Engineer: An arginine stands on one strand of this site, beside a patch of leucines. The target is the IPT/TIG domain of human Plexin-B3: PVLLSLSPRWGPQAGGTQLTIRGQHLQTGGNTSAFVGGQPCPILEPVCPEAIVCRTRPQAAPGEAAVLVVFGHAQRTLLASPFRYT

The starting design is an 81-residue minibinder: GFEQVKREFSREFDRDRSMSLRQMYNLMIRLVRKHGVTMSPEMVQIFKDLAEQYDDYSPEMRRMFKLMFVNYISYRERLAQ

Computed backbone of the complex, before any changes:
């Protein structure tokens, strides 16, 4: 699996942003989890081949937050660009 | 504690921007041990896996690895409060 981009690229510190993580080959057949800013980003709907949708949680301070997706079979994928809490 | 881990990790990252992801993982483990910070075993394994998967010295992967670790430590700090 490959992660390519985010939509939106920024959102409020209060959380609640519906974040679409776009990529390729995202349906790996195992459990999938997303993390934004080092904390869980609960996935809201079944993973599509090219998109994962999750909802951000609150963060205490503004700033950049790394986006990580953990796929089954020990596959771990970091997005090369951050989400930004504002 | 948490702040010392973040501060010292960031300091070493800024001092040596050519550190491999494996070196960053080893630094992470050393600092959490030094300052008595507990990471979940699952998260430790995830960072180890990342360091092994992306140890190609990509500047963006190093920056995102650092960011992920600092983010996670801040999250752990918030949970402890």
């Amino acid at each position: 699996p490959v992660l390519l981009s985010l939509s939106p690229r920024w959102g409020p510190q209060a959380g609640g942003t519906q974040l679409t993580i776009r990529g390729q080959h995202l349906q790996t057949g195992g459990n999938t989890s997303a993390f934004v800013g080092g904390q869980p980003c609960p996935i809201l709907e079944p993973v599509c081949p090219e998109a994962i949708v999750c909802r951000t949680r609150p963060q205490a301070a503004p700033g950049e937050a790394a986006v990580l997706v953990v796929f089954g079979h020990a596959q771990r994928t970091l997005l090369a660009s951050p989400f930004r809490y504002t | 504690g948490f702040e010392q881990v973040k501060r010292e990790f960031s300091r070493e990252f800024d001092r040596d921007r050519s550190m491999s992801l494996r070196q960053m993982y080893n630094l992470m483990i050393r600092l959490v041990r030094k300052h008595g910070v507990t990471m979940s075993p699952e998260m430790v394994q995830i960072f180890k896996d990342l360091a092994e998967q992306y140890d190609d010295y990509s500047p963006e992967m190093r920056r995102m690895f650092k960011l992920m670790f600092v983010n996670y430590i801040s999250y752990r700090e918030r949970l402890a409060q």

Analyst: That is target Arg76, which faces binder helix 3, while helix 4 lies across the neighbouring strands and loops. All structures and binding effects here are predicted by computation rather than measured in a laboratory.

Engineer: What do N71V and R78L do in binder helix 4?

Analyst: The variant is far inferior to the start by the score. Originally, binder Asn71 hydrogen-bonds to the backbone of target Glu64 and Ala66, and binder Arg78 to target Gln39. Hydrocarbon side chains cannot make those bonds, a plausible cause, but the variant has no reliable pose and neither mutation is isolated.

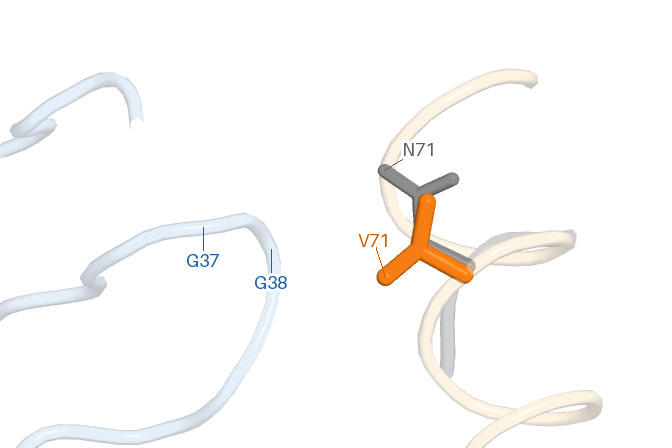
N71V near target Gly37 and Gly38, with the old binder overlaid on the new pose, the old side chain gray, the new orange and the target blue. These views use one predicted model apiece and draw its polar contacts as dashes; the text counts only contacts that most of the models share.

Engineer: And binder Q53D with V70N?

Analyst: By the score, this is inferior to the start. Binder Gln53 bonds to the backbone of target Ala74 and Arg76, whereas the shorter aspartate forms a salt bridge with that arginine. The trade may be poor, though V70N, off the interface, could also contribute.

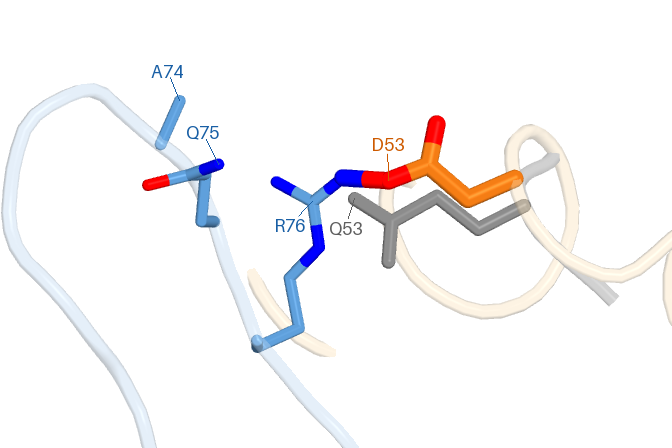
Q53D beside target Ala74, Gln75 and Arg76.

Engineer: What about L67F in helix 4?

Analyst: It is far inferior by the score, so the start remains the current lead. Binder Leu67 rests against target Glu64, Ala65 and Ala66. A rigid ring may be too bulky there, although no dependable pose shows this.

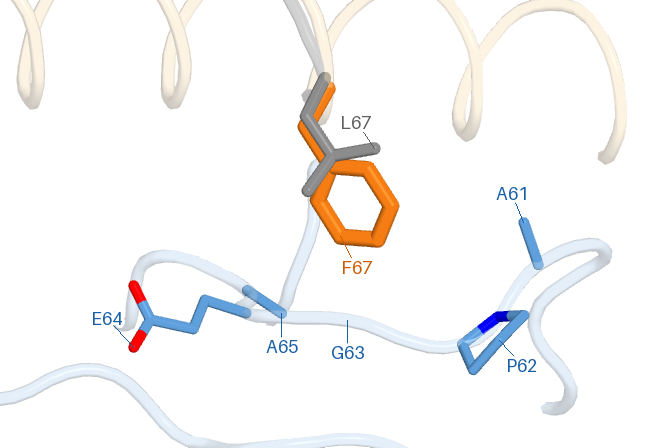
L67F near target Glu64 and Ala65, with the old binder overlaid on the new pose.

Engineer: How do M61Q and M68L fare in the same helix?

Analyst: The pair is superior by the score and becomes the current lead. Binder position 61 gives up its packing against target Leu78 and Ala80. Binder position 68 keeps target Ala66 and Leu68 and exchanges Gly38 for Leu78. Leucine may suit that nonpolar patch better than flexible methionine, but either mutation could be responsible.

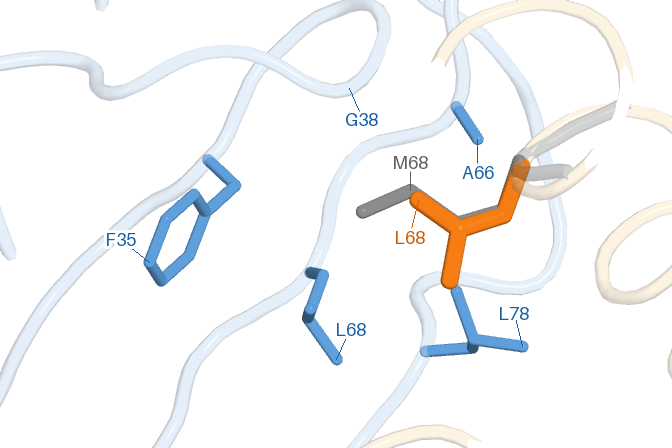
M68L among target Gly38, Ala66, Leu68 and Leu78.

Engineer: Suppose the binder adds M24Q, K66R and V70L?

Analyst: That is slightly superior by the score, and all three carry forward. None of these positions, in helices 2 and 4, steadily touches the target. Elsewhere, binder Gln61 gains target Ala80 and binder Leu68 loses target Leu78, but such shifts do not clearly explain the gain.

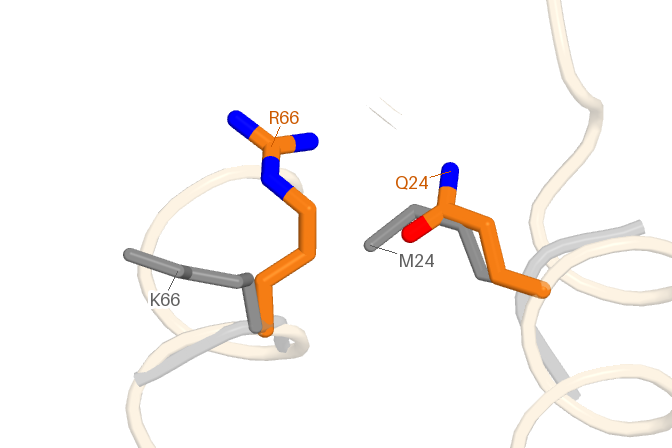
M24Q and K66R, with no target residue near enough to draw.

Engineer: What comes of Q53E, Y54E and R66H?

Analyst: The score is essentially unchanged, and the current lead stays. Binder Gln53 and Tyr54 bond to the backbone of target Ala74 and Arg76, respectively. Both bonds disappear, perhaps offset by a salt bridge from binder Glu53 to that arginine. Binder position 66 remains out of contact.

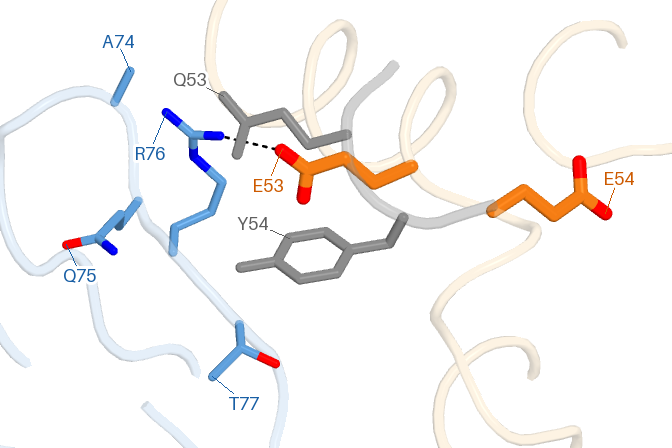
Q53E and Y54E beside target Ala74 through Thr77.

Engineer: And F2Y with F13Y, in helix 1?

Analyst: They score about level with the current lead and are not kept. Each adds a hydroxyl to a ring that has no lasting target contact either way.

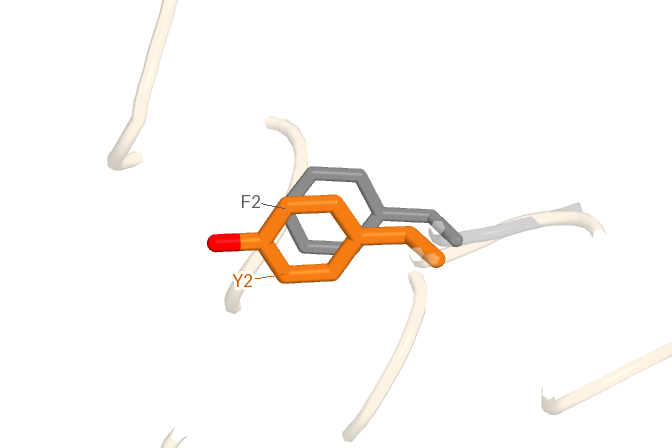
F2Y, with no target residue within drawing range.

Engineer: What does Q61L do alone?

Analyst: It is slightly inferior by the score. In the current lead, binder Gln61 hydrogen-bonds to the backbone of target Leu78 and leans on Ala80. Leucine touches both without the bond, but contacts also shift elsewhere, so the bond need not be the cause.

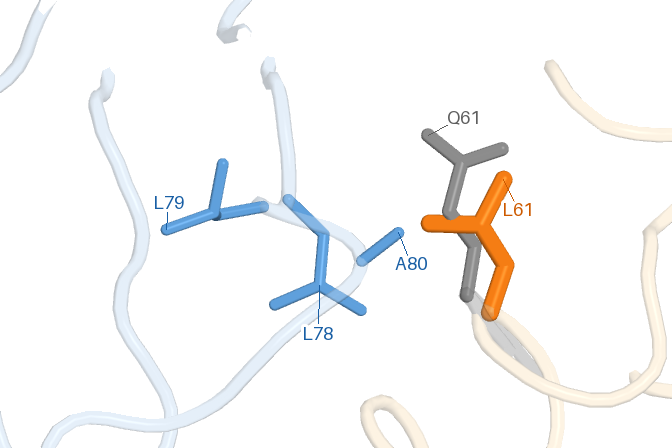
Q61L beside target Leu78, Leu79 and Ala80.

Engineer: How about Y57M, in the loop before helix 4?

Analyst: This variant is superior by the score and takes over as the current lead. Binder Tyr57 has no steady target contact, while methionine just grazes target Leu78. A flexible nonpolar chain may fit the edge of the patch, though so faint a contact is a thin explanation.

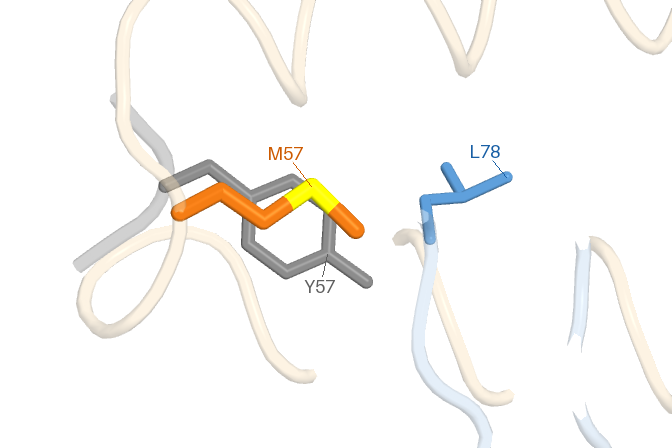
Y57M near target Leu78.

Engineer: What follows from M64N in helix 4?

Analyst: The result is inferior by the score. Binder Met64 spreads over target Leu78, Ala80, Ser81 and Pro82. Asparagine instead bonds to the backbone of target Leu79 and Ala80, which probably fails to repay the lost packing and the cost of pulling an amide out of water.

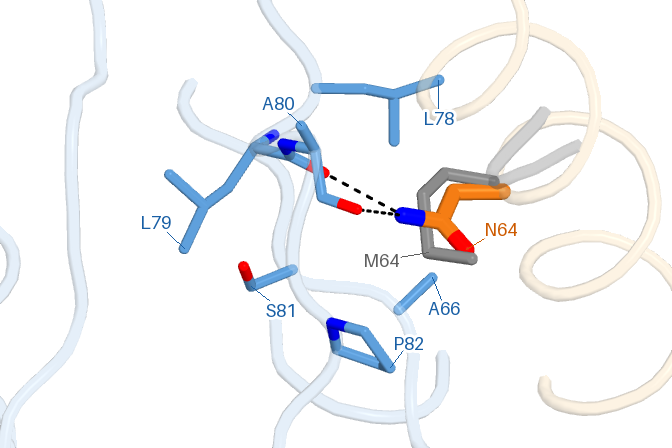
M64N among target Ala66 and Leu78 through Pro82.

Engineer: And D14N, I29L and S40M together?

Analyst: They make no real difference to the score and are left behind. These binder positions, in helix 1, helix 2 and a loop, lack steady target contacts before and after.

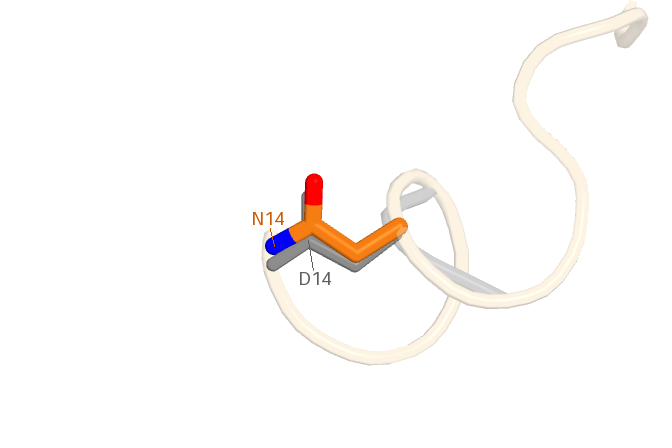
D14N, with no target residue close enough to show.

Engineer: How does Q61V compare?

Analyst: It roughly ties the current lead, which stays. Valine only brushes target Leu78 and Ala80, and its side chain cannot hydrogen-bond, suggesting that the bond from binder Gln61 is dispensable.

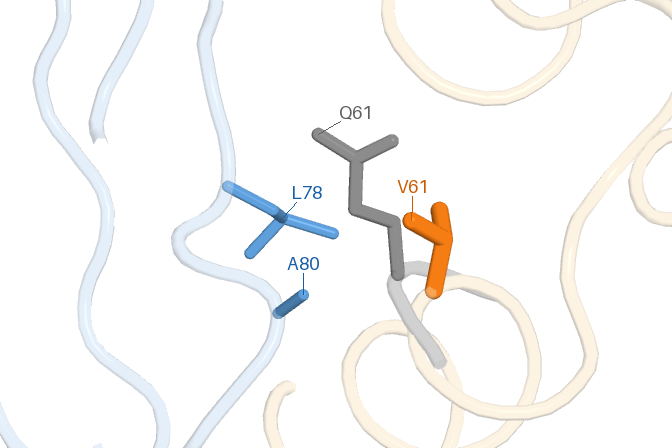
Q61V beside target Leu78 and Ala80.

Engineer: What about F2Y, E52D and R62K?

Analyst: The score hardly moves, so none carries forward. All three are conservative mutations away from the interface, preserving a ring or a charge.

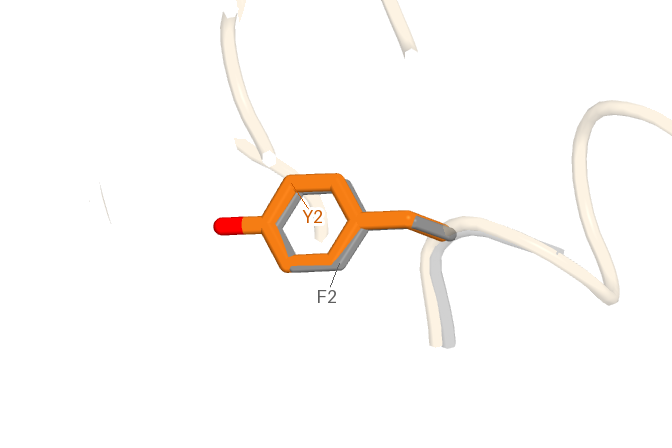
F2Y, with no target residue near enough to appear.

Engineer: What happens with E60I and Y75T in helix 4?

Analyst: By the score, the variant is far inferior. Binder position 60 touches target Ala80 with either side chain. Binder Tyr75 lies against target Gln39, whereas threonine bonds to the backbone of target Gly37. Losing the broad ring may be costly, but so may losing the glutamate.

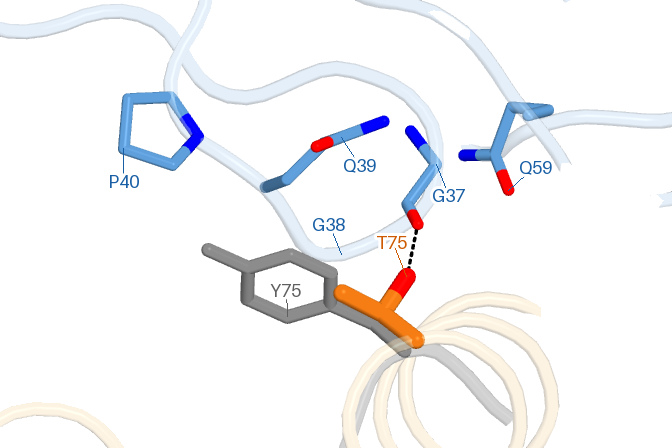
Y75T near target Gly37, Gly38, Gln39 and Pro40.

Engineer: And D49Y in helix 3?

Analyst: It is about even by the score and is not adopted. Binder Asp49 forms a salt bridge with target Arg76, while tyrosine lies along target Ala74, Gln75 and Arg76. Packing apparently can stand in for charge pairing here.

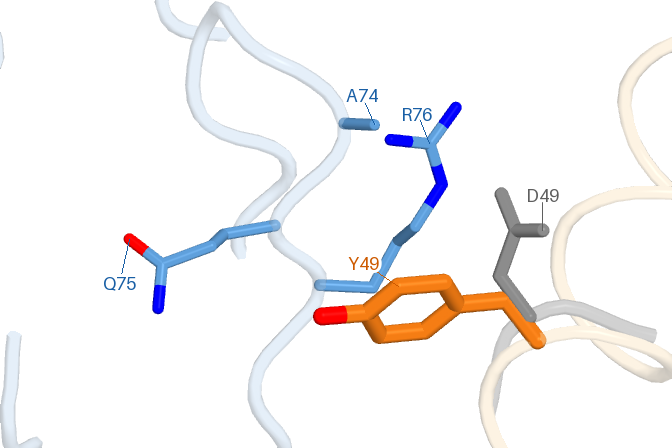
D49Y beside target Ala74, Gln75 and Arg76.

Engineer: Where do E60A and Q61M leave the design?

Analyst: They leave it inferior by the score. Binder Ala60 scarcely reaches target Ala80, which glutamate contacts, and binder Met61 replaces the bond to target Leu78 with packing. The salt bridge from binder Arg63 to target Glu64 also goes. The two mutations' effects cannot be separated.

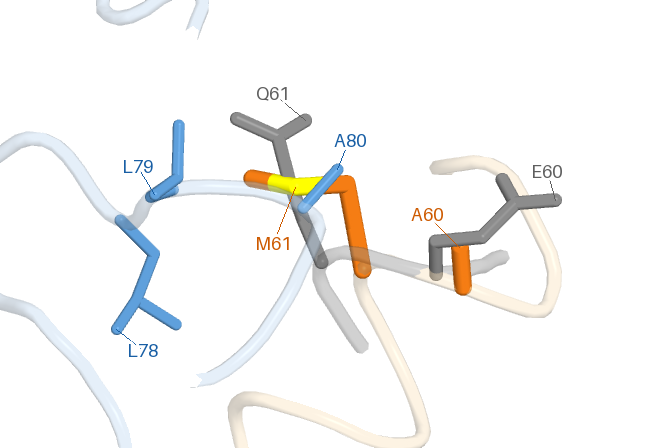
Q61M and E60A near target Leu78, Leu79 and Ala80.

Engineer: What of P59E, Q61Y and N71Q?

Analyst: That combination is inferior to the current lead by the score. Binder position 59 stays off the target, Gln71 keeps asparagine's contacts, and Tyr61 covers target Leu78 through Ala80 without the backbone bond. Binder Met64 loses target Leu78 and Ser81, and binder Ile46 loses target Val70, so the larger side chains may disturb the fit.

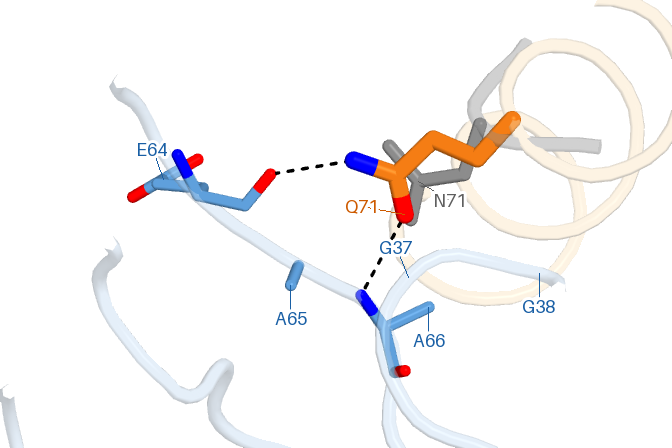
N71Q near target Gly37, Glu64 and Ala66.

Engineer: And M57E in the loop?

Analyst: Glutamate is inferior by the score. The light touch on target Leu78 disappears, and binder Leu50 and Gln61 lose their packing and hydrogen bond to it, respectively. A charge may be unwelcome beside this nonpolar patch.

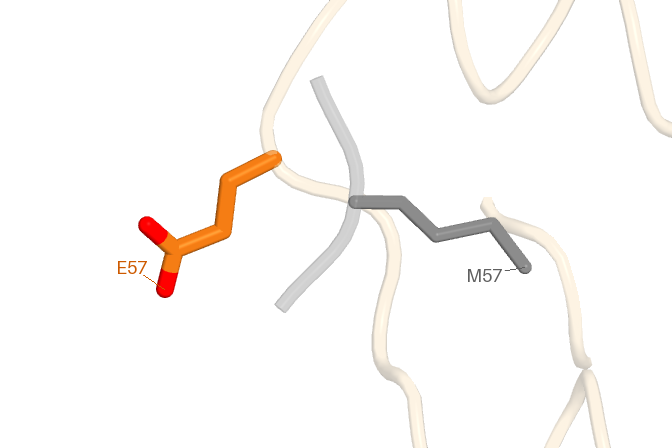
M57E, with the old binder overlaid on the new pose and no target residue close enough to draw.

Engineer: Which design is best overall?

Analyst: The one carrying M24Q, Y57M, M61Q, K66R, M68L and V70L. It is far superior to the start by the score, with a confidently predicted interface: GFEQVKREFSREFDRDRSMSLRQQYNLMIRLVRKHGVTMSPEMVQIFKDLAEQYDDMSPEQRRMFRLLFLNYISYRERLAQ

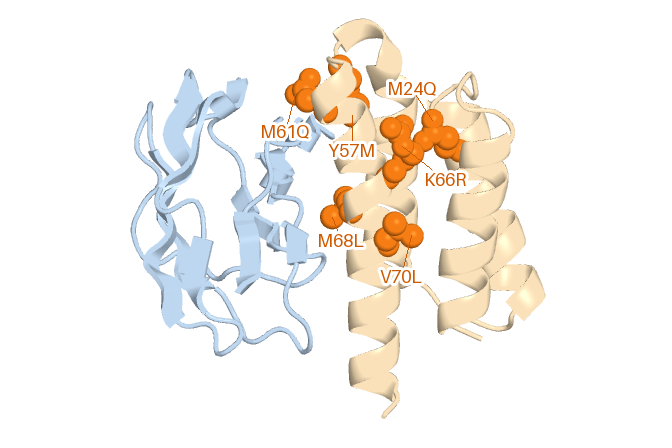
The final complex, with the target pale blue, the binder pale orange and side chains that differ from the start as orange spheres.

Engineer: So what does this target want from a binder?

Analyst: The predictions favor a nonpolar centre: binder Leu50 on target Leu68 and Leu78, binder Met64 across target Leu78 and Ala80 through Pro82, and binder Leu67 and Leu68 around target Ala66. At its edge, binder position 57 does better with methionine than with tyrosine or glutamate.

Around that centre, the favored design bonds binder Asn71 to the target backbone and rests binder Tyr75 on target Gln39, though neither is mutated alone. Binder Asp49 and Arg63 pair with target Arg76 and Glu64, respectively. There is some latitude, since the binder tolerates tyrosine at 49 and valine at 61.

In the binder, the predictions argue against phenylalanine at 67, asparagine at 64 and glutamate at 57, and against the pairs N71V with R78L and E60I with Y75T. They favor preserving well-fitted packing, whose loss a new hydrogen bond does not necessarily repay.